# Side-chain requirements of a nanobody against an AraC family regulator

The target is an AraC family transcriptional regulator from an unclassified Halomonas, possibly a single domain of it.

Target sequence: MQETCDRLMGQAQAATGASSSVYRILMELPGDFPSMEQVACTLNMTSQTLRRRLEAEGTTFQIIADEVRSTLAHEYLRTTKFSVLDIAILLGFSNSAGFRKALKRWTGMIPSQIRR

Starting nanobody: QVQLVESGGGLVQAEGSLRLSCLVSGDISNFYSMGWYRQAPGKQREFVARITGGGDTDYADSVRGRFTISKDNSKKTLYLQMGSLQPEDTAVYYCRLFDGVAYWGQGTQVTVSS

Co-folded model of the target and the binder:
């Protein structure tokens, strides 16, 4: 977990402006993964303004969120004994089925393939 | 260390097509996000297209419908098929891979003449 957090902080430090802030916010709230609207509110701006600033920086909220969640999912699966449902909840999914679909989209793998 | 070699850039007339390739020294099935970015003179680098490890794709609005990203795990290659090219697409195009750490290529120049 700390090695993964260090890598993601490196990405946040390399990023500037709104992107850096989004990376940091998403890494600090693992048990209650926020929506774009919630992140924008935390930054005292509208979702539309956040979207515009991220686009000006060459990225999108979805790219950052996917990168954070896929990295954390891989880390939780490799380094903990958390159930797939526990990981799903930590990453903002309501059930393991939704998480398994997202993981397959991100990595091309199912949880057992990553834990191997 | 992962190495990325871009190719396929060049000079093309408006409405033309190019295919960019990014050859990866490692197994690309290990990456969660793979994409193309571009930087025109005097502008910030911007997102063009992304494909996930599982094959899900996303595009910048300015290229949607004209560009297609794909990958071939067996050839360790990421592709960007660019069609209906316009002078505004002129830029250095960079390949980016992400597995928890971002890796960038050196870039390949695409120039679209009117």
């Amino acid at each position: 977990m700390q090695e993964t957090c260090d890598r993601l902080m490196g990405q946040a430090q390399a990023a500037t402006g709104a992107s850096s802030s989004v990376y940091r916010i998403l890494m600090e709230l693992p048990g209650d993964f926020p929506s774009m609207e919630q992140v924008a509110c935390t930054l005292n701006m509208t979702s539309q303004t956040l979207r515009r600033r991220l686009e000006a920086e060459g990225t999108t909220f979805q790219i950052i969120a996917d990168e954070v969640r896929s990295t954390l999912a891989h880390e939780y699966l490799r380094t903990t004994k958390f159930s797939v449902l526990d990981i799903a909840i930590l990453l903002g999914f309501s059930n393991s089925a939704g998480f398994r679909k997202a993981l397959k989209r991100w990595t091309g793998m199912i949880p057992s393939q990553i834990r191997r | 260390q992962v190495q990325l070699v871009e190719s396929g850039g060049g000079l093309v007339q408006a409405e033309g097509s190019l295919r960019l390739s990014c050859l990866v020294s490692g197994d690309i099935s290990n990456f969660y996000s793979m994409g193309w970015y571009r930087q025109a003179p005097g502008k910030q680098r911007e997102f063009v297209a992304r494909i996930t490890g599982g094959g899900d794709t996303d595009y910048a609005d300015s290229v949607r419908g004209r560009f297609t990203i794909s990958k071939d795990n067996s050839k360790k290659t990421l592709y960007l098929q660019m069609g209906s090219l316009q002078p505004e697409d002129t830029a250095v195009y960079y390949c980016r891979l992400f597995d928890g750490v971002a890796y960038w290529g050196q870039g390949t120049q695409v120039t679209v003449s009117s």

The starting design lies against a largely helical surface. In CDR1, Tyr32 rests on target Ser70, His74 and Thr107 and hydrogen-bonds to His74. In CDR2, Thr52, Gly53 and Gly54 hydrogen-bond to the backbone of target Arg105 and Trp106, while Arg50 pairs with target Asp66 and joins framework Phe47 against target Ile63. In CDR3, Arg96 forms a salt bridge with target Glu67, Phe98 covers target Gln11 and Glu67, and Val101 meets target Arg7.

All structures and binding effects described here are model predictions, untested by experiment. Residues are numbered sequentially along each chain, not by an antibody scheme. Every mutation is in the nanobody, and each variant is built from and compared with the reference, the best design at that point.

## Valine in place of Gly54, aspartate in place of Gly100

This variant comes out far behind in the prediction, with no reliable pose. Gly54 bonds backbone to backbone with target Arg105, a close approach that branched valine may hinder. Aspartate also adds charge where Gly100 only grazes the target, so either could be responsible.

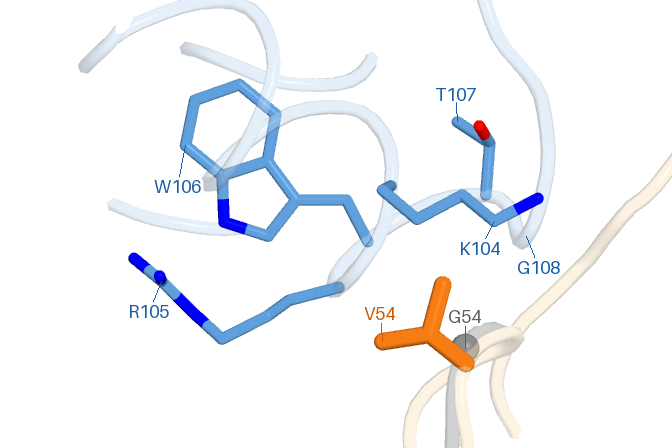
Valine in place of Gly54, overlaid on the earlier pose near target Arg105 and Trp106, with the old side chain gray, the new orange and target residues blue. Only one of the repeated predictions is pictured each time, with dashes for its possible hydrogen bonds; the discussion ignores those that don't recur across predictions.

## Leucine in place of both Tyr32 and Thr52

The predicted loss is large, and the model cannot place the nanobody confidently. Both mutations remove hydroxyl groups from residues that hydrogen-bond to the target, at His74 and Arg105 respectively, but their effects cannot be separated.

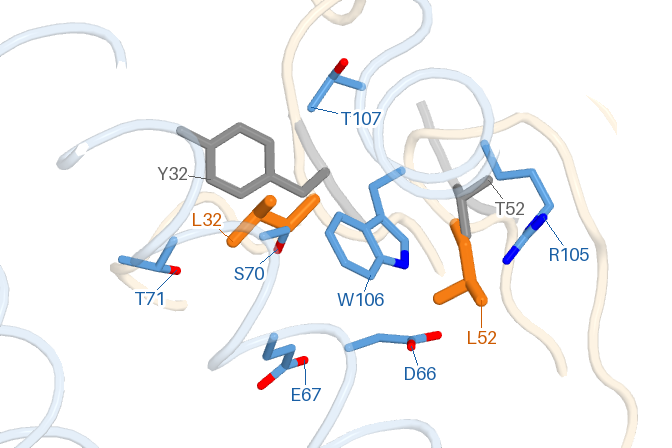
Leucines at 32 and 52, overlaid on the earlier pose near target Ser70 and Trp106.

## Isoleucine in place of Tyr32, tryptophan in place of Thr52

The modelled interaction gets much weaker, leaving no dependable pose. Isoleucine lacks the flat ring that lies against target His74, and tryptophan may be too bulky beside target Trp106.

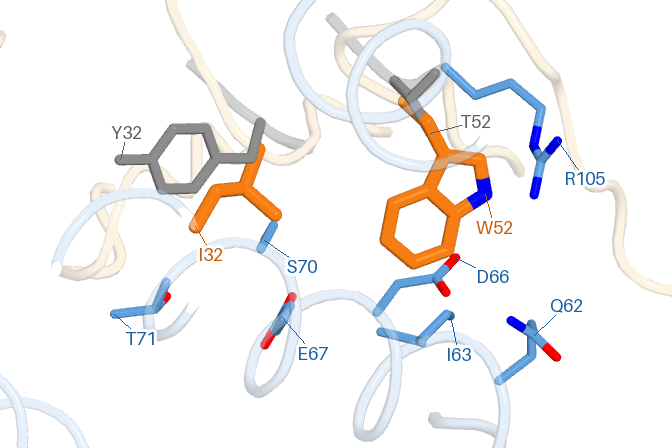
Ile32 and Trp52, overlaid on the earlier pose near target Asp66, Ser70 and Arg105.

## Leucine in place of Tyr32, serine in place of Thr52

Again the variant falls far behind in the prediction, its placement uncertain. Serine preserves the hydroxyl at 52, which points suspicion toward the lost ring at 32, although threonine's methyl group is gone too.

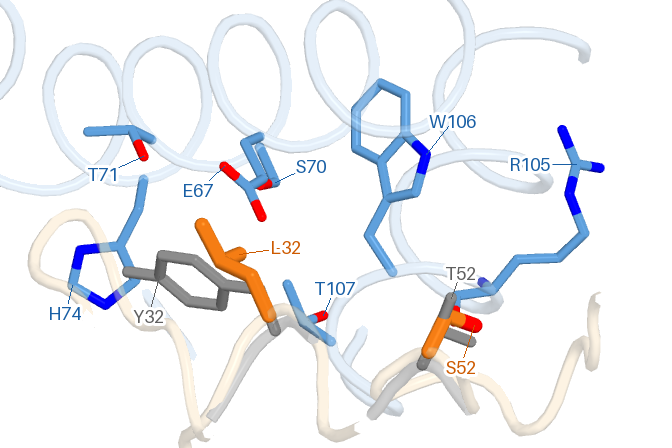
Leu32 and Ser52, overlaid on the earlier pose near target His74 and Arg105.

## Proline in place of Gly54, leucine in place of Val101

A large predicted loss follows, without a settled pose. Proline constrains the backbone and lacks an amide hydrogen, which could disrupt the pairing with target Arg105. Leucine, replacing the valine against target Arg7, seems the milder mutation.

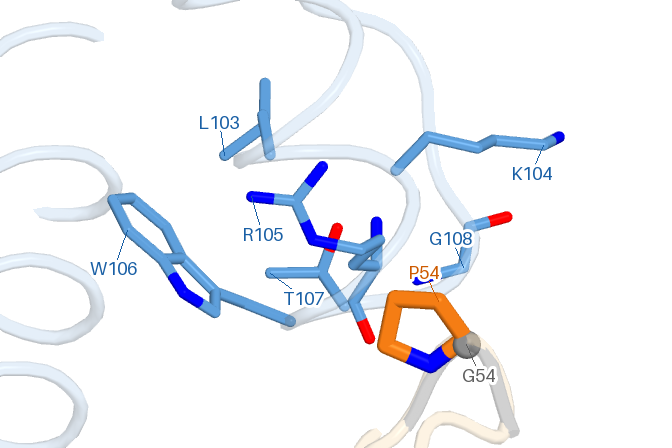
Proline in place of Gly54, overlaid on the earlier pose near target Lys104 and Arg105.

## Leucine in place of Tyr32, tyrosine in place of Gly100

This pair greatly weakens the modelled interaction and yields no trustworthy pose. CDR1 again loses its ring, while CDR3 acquires one that may not fit near target Arg7, Gln11 and Thr71.

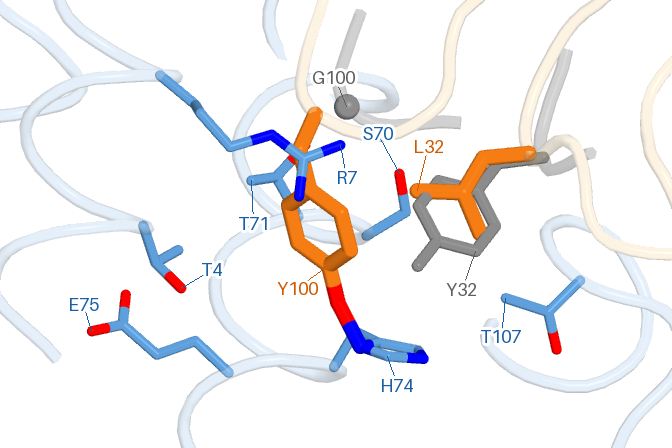
Tyr100 and Leu32 with target Arg7, Thr71 and His74.

## Tryptophan in place of Gly53, threonine in place of Ala102

The prediction puts this variant far behind and leaves its position unresolved. Gly53 bonds to the backbone of target Trp106, where an indole ring could obstruct the approach. Ala102 only brushes target Gln11.

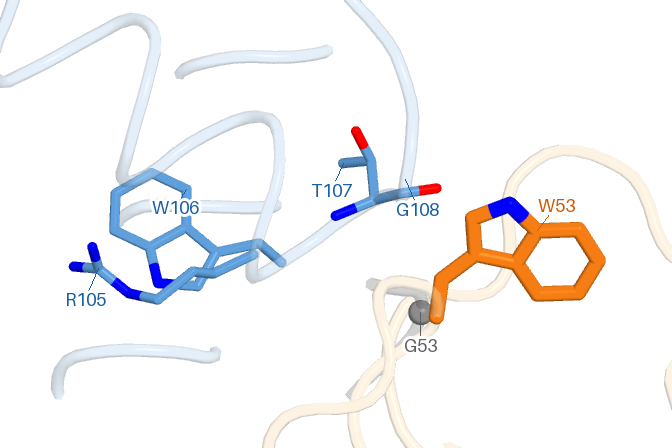
Tryptophan in place of Gly53, overlaid on the earlier pose near target Arg105 and Trp106.

## Glycine in place of Ser29, aspartate in place of Arg96

Here the predicted loss is severe, with no credible pose. Ser29 scarcely reaches target Thr107 and Met109, so the likelier cause is aspartate, which swaps a salt bridge to target Glu67 for potential repulsion. The starting design remains the reference.

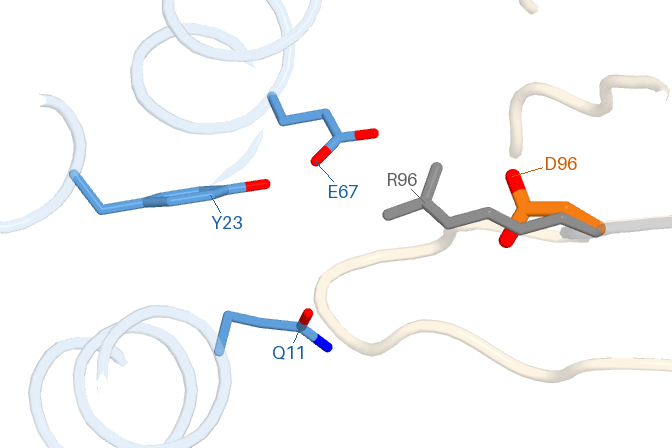
Aspartate in place of Arg96, overlaid on the earlier pose near target Tyr23 and Glu67.

## Leucine in place of Asn30, asparagine in place of Tyr32

This variant comes out ahead in the prediction and becomes the reference. Asn30 has no lasting contact, whereas Leu30 settles against target His74 and Thr107. Asn32 gives up tyrosine's contacts but hydrogen-bonds to target Ser70. Elsewhere, Ser33 meets target Glu67, Arg96 and Phe98 reach target Tyr23, and Phe98 leaves target Gln11. Leucine plausibly takes over the nonpolar cover that the ring provided, though neither mutation is tested alone.

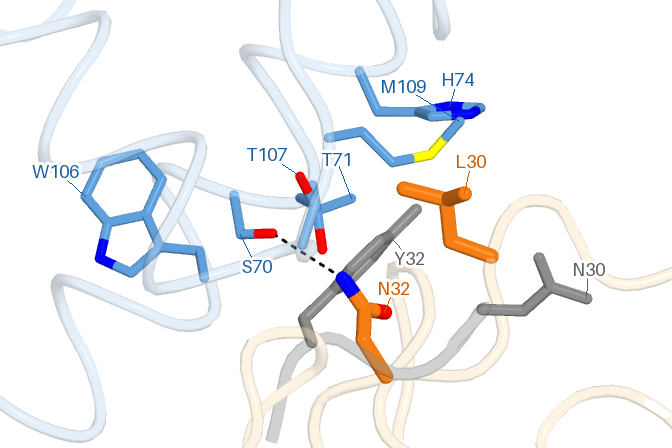
Asn32 and Leu30 with target Ser70, His74 and Thr107.

## Tyrosine in place of Asn32, leucine in place of Thr52

The modelled interaction gets stronger, and both mutations are carried forward. The pose shifts: Tyr32 loses asparagine's bond to target Ser70 and finds no stable partner, while Phe31 reaches target His74. Leu52 trades threonine's bond to target Arg105 for packing against target Glu67 and Trp106. Gly53 and Gly54 lose their backbone bonds, and framework Gln44 and Glu46 meet target Glu57.

Added packing may offset the lost bonds. Leu52 fared poorly alongside Leu32, so its effect apparently depends on the surrounding design.

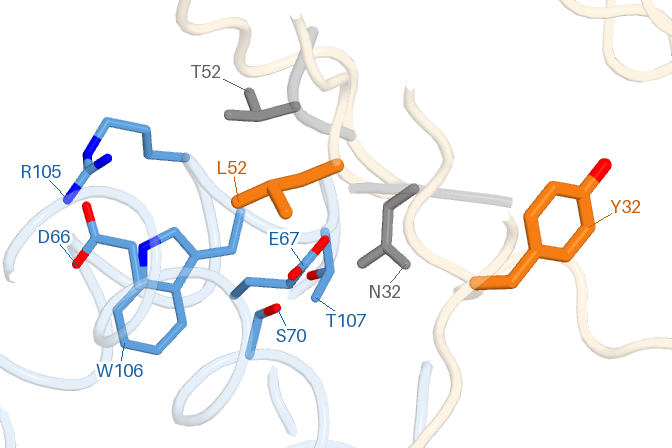
Leu52 and Tyr32 with target Glu67, Ser70 and Trp106.

## Tyrosine in place of Phe31, phenylalanine in place of Tyr32

The exchange brings a predicted gain and provides the new reference. As the pose shifts again, Tyr31 relinquishes phenylalanine's contacts with target His74, Thr107 and Met109, only skimming Trp106 and Thr107. Phe32, unlike the preceding tyrosine, nestles against target Ser70, Thr71, His74 and Thr107. Without a hydroxyl to accommodate, the ring may seat more easily.

Leu30 regains target His74 and Arg50 pairs with target Asp66, though close to the like-charged target Arg105. Ser33 and Gln44 leave target Glu67 and Glu57, respectively. In this design, Leu52 lies against target Arg105 and the backbone bonds of Gly53 and Gly54 are present again.

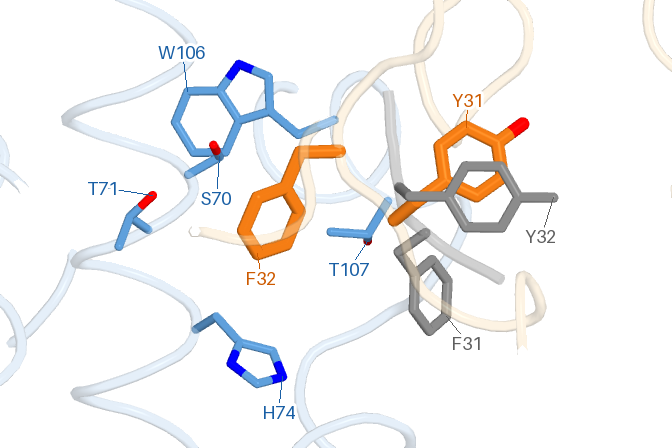
Phe32 and Tyr31 near target Ser70, His74 and Thr107, with the old binder overlaid on the new pose.

## Phenylalanine in place of Leu30, alanine in place of Gly54

The variant lands far behind in the prediction. Phe30 keeps leucine's contacts with target His74, Thr107 and Met109, and Ala54 retains the backbone bond to target Arg105 while also packing against it. These contacts do not explain the loss.

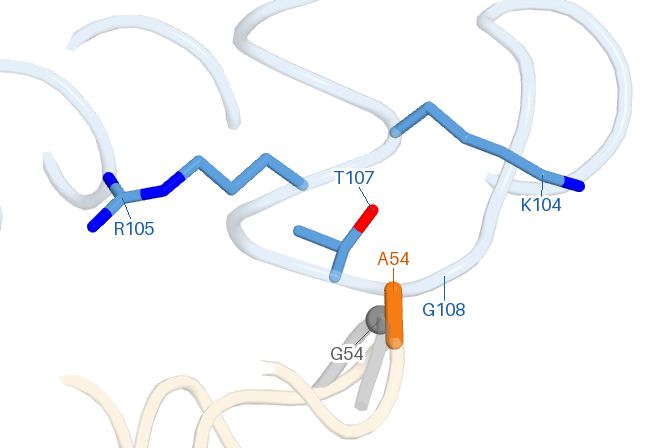
Alanine in place of Gly54 with target Lys104 and Arg105.

## Glutamine in place of Leu52, tyrosine in place of Gly53

A large predicted loss results, and the pose becomes uncertain. Glutamine puts a polar group where leucine rests on target Arg105, and tyrosine, like tryptophan before it, may crowd the backbone bond to target Trp106.

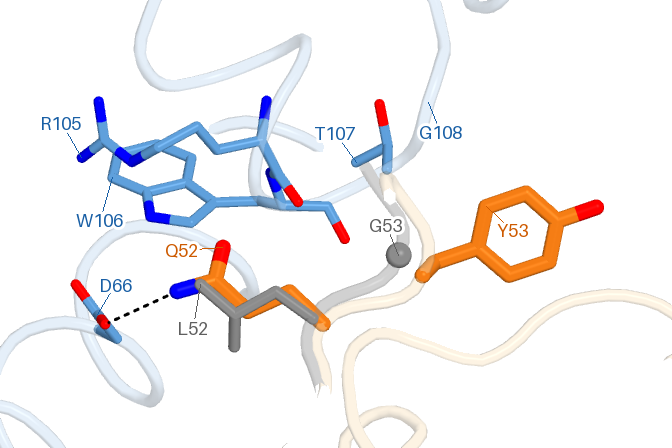
Tyr53 and Gln52 with target Arg105 and Trp106.

## Phenylalanine in place of Tyr31, leucine in place of Phe32

The modelled interaction gets weaker. Phe31 lacks even tyrosine's faint contacts, and Leu32 holds target Ser70 and Thr107 but loses Thr71 and His74. Ala102 gains a backbone hydrogen bond to target Gln11. Leucine probably covers this patch less fully than a ring.

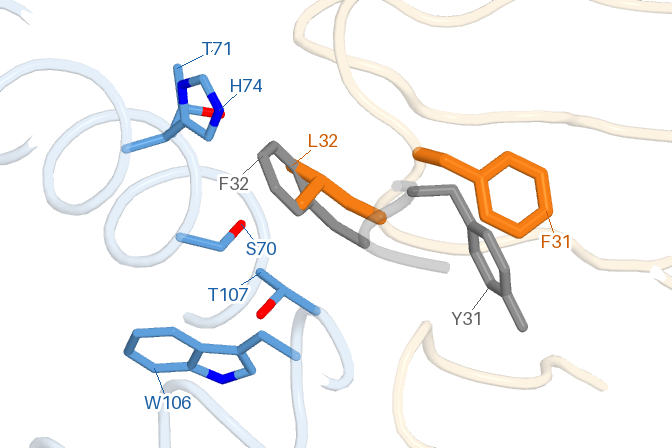
Leu32 and Phe31 with target Ser70, Thr71, His74 and Thr107.

## Lysine in place of both Tyr31 and Arg96

Predicted binding falls far behind the reference. Lys31 reaches target His74, which Leu30 loses. Lys96 keeps the salt bridge to target Glu67 and adds a hydrogen bond to target Tyr23, while framework Tyr37, Gln44 and Arg45 engage the target around Ala56 and Gly58. Displacement of Leu30 may contribute, but the contacts hardly account for so large a loss.

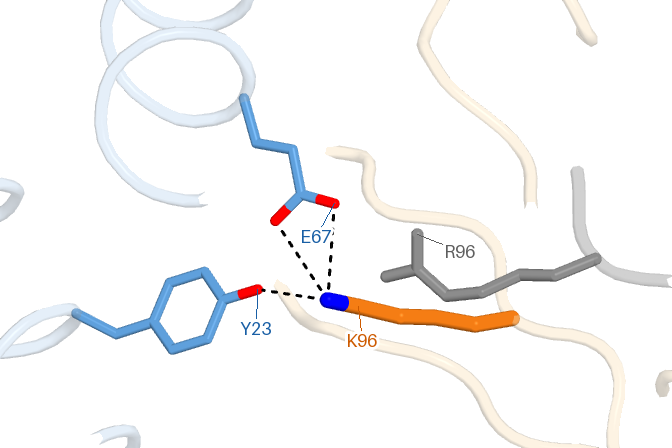
Lysine in place of Arg96 with target Tyr23 and Glu67.

## Glutamine in place of both Gly54 and Gly100

The modelled interaction weakens sharply, and no convincing pose emerges. Side chains now occupy the backbone contact with target Arg105 and the slight contact with target Arg7 and Thr71. Either loop may need glycine's small size or flexibility.

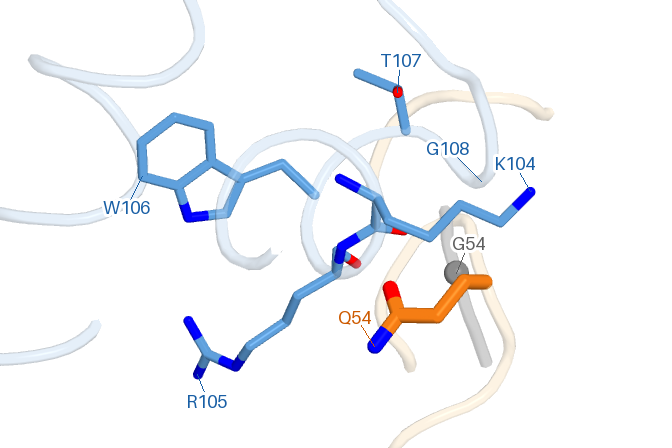
Glutamine in place of Gly54, overlaid on the earlier pose near target Arg105 and Trp106.

## Serine in place of Leu30, phenylalanine in place of Ala102

This combination gives a large predicted loss and an unreliable pose. Serine is probably too small and polar to cover target His74, Thr107 and Met109, and phenylalanine adds bulk where alanine just reaches target Gln11.

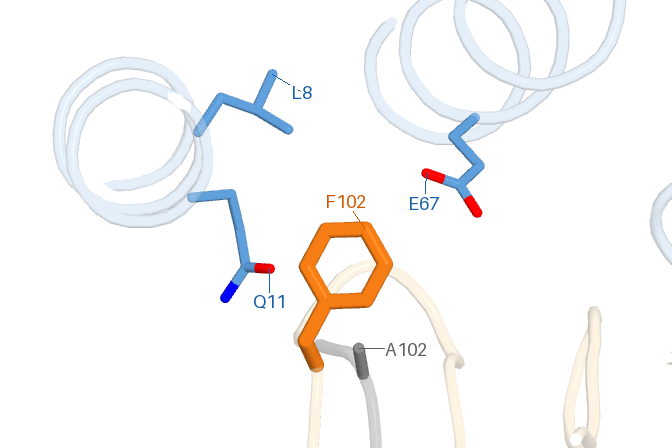
Phenylalanine in place of Ala102 with target Leu8, Gln11 and Glu67.

## Asparagine in place of Asp58, isoleucine in place of Arg96

The variant trails far behind in the prediction, with no secure placement. Asp58 only grazes target Arg105, so losing the salt bridge from Arg96 to target Glu67 seems the more probable cause.

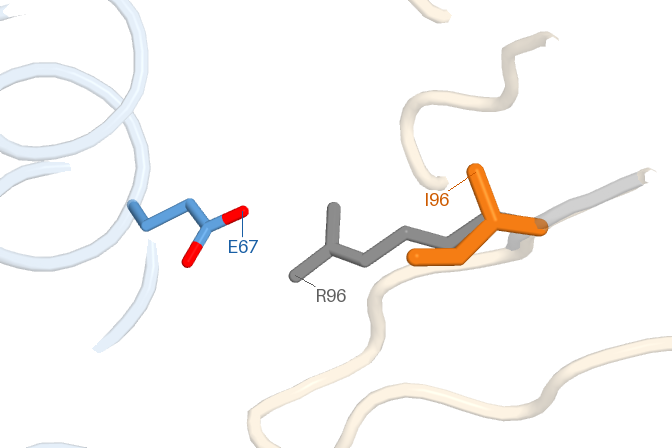
Isoleucine in place of Arg96, overlaid on the earlier pose near target Glu67.

## The final design and the target's preferences

The best design carries leucine in place of Asn30, tyrosine in place of Phe31, phenylalanine in place of Tyr32 and leucine in place of Thr52. It comes out far ahead of the start in the prediction, with a confidently modelled interface.

Final sequence: QVQLVESGGGLVQAEGSLRLSCLVSGDISLYFSMGWYRQAPGKQREFVARILGGGDTDYADSVRGRFTISKDNSKKTLYLQMGSLQPEDTAVYYCRLFDGVAYWGQGTQVTVSS

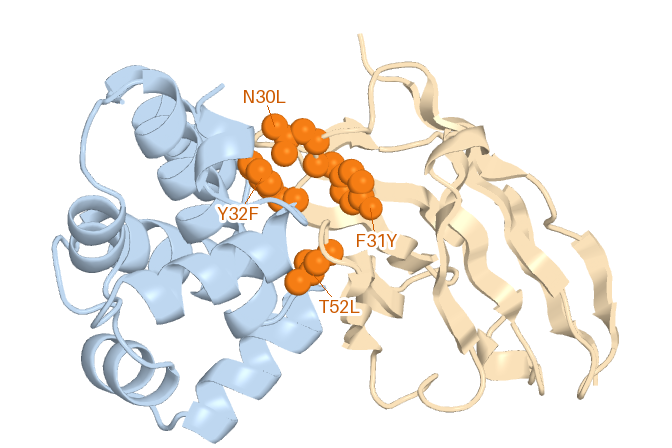
The final complex, with the target pale blue, the nanobody pale orange and side chains that differ from the start as orange spheres.

The predictions favor nonpolar cover of target His74 and Thr107, with Leu30 extending to target Met109 and a phenylalanine ring at 32 reaching target Ser70 and Thr71. Tyr31 accompanies this arrangement but contributes little contact. In CDR2, they favor glycines at 53 and 54 for backbone pairing with target Trp106 and Arg105, with Leu52 and the acidic Asp56 against that arginine. Arg50 and Arg96 supply positive charge for target Asp66 and Glu67, while Phe47 and Phe98 cover target Ile63 and Glu67.

The predictions argue against leucine or isoleucine at 32, side chains at 53, 54 or 100, larger residues at 102, and replacing Arg96, even with lysine. Because every variant carries paired mutations, these preferences for individual positions remain inferences.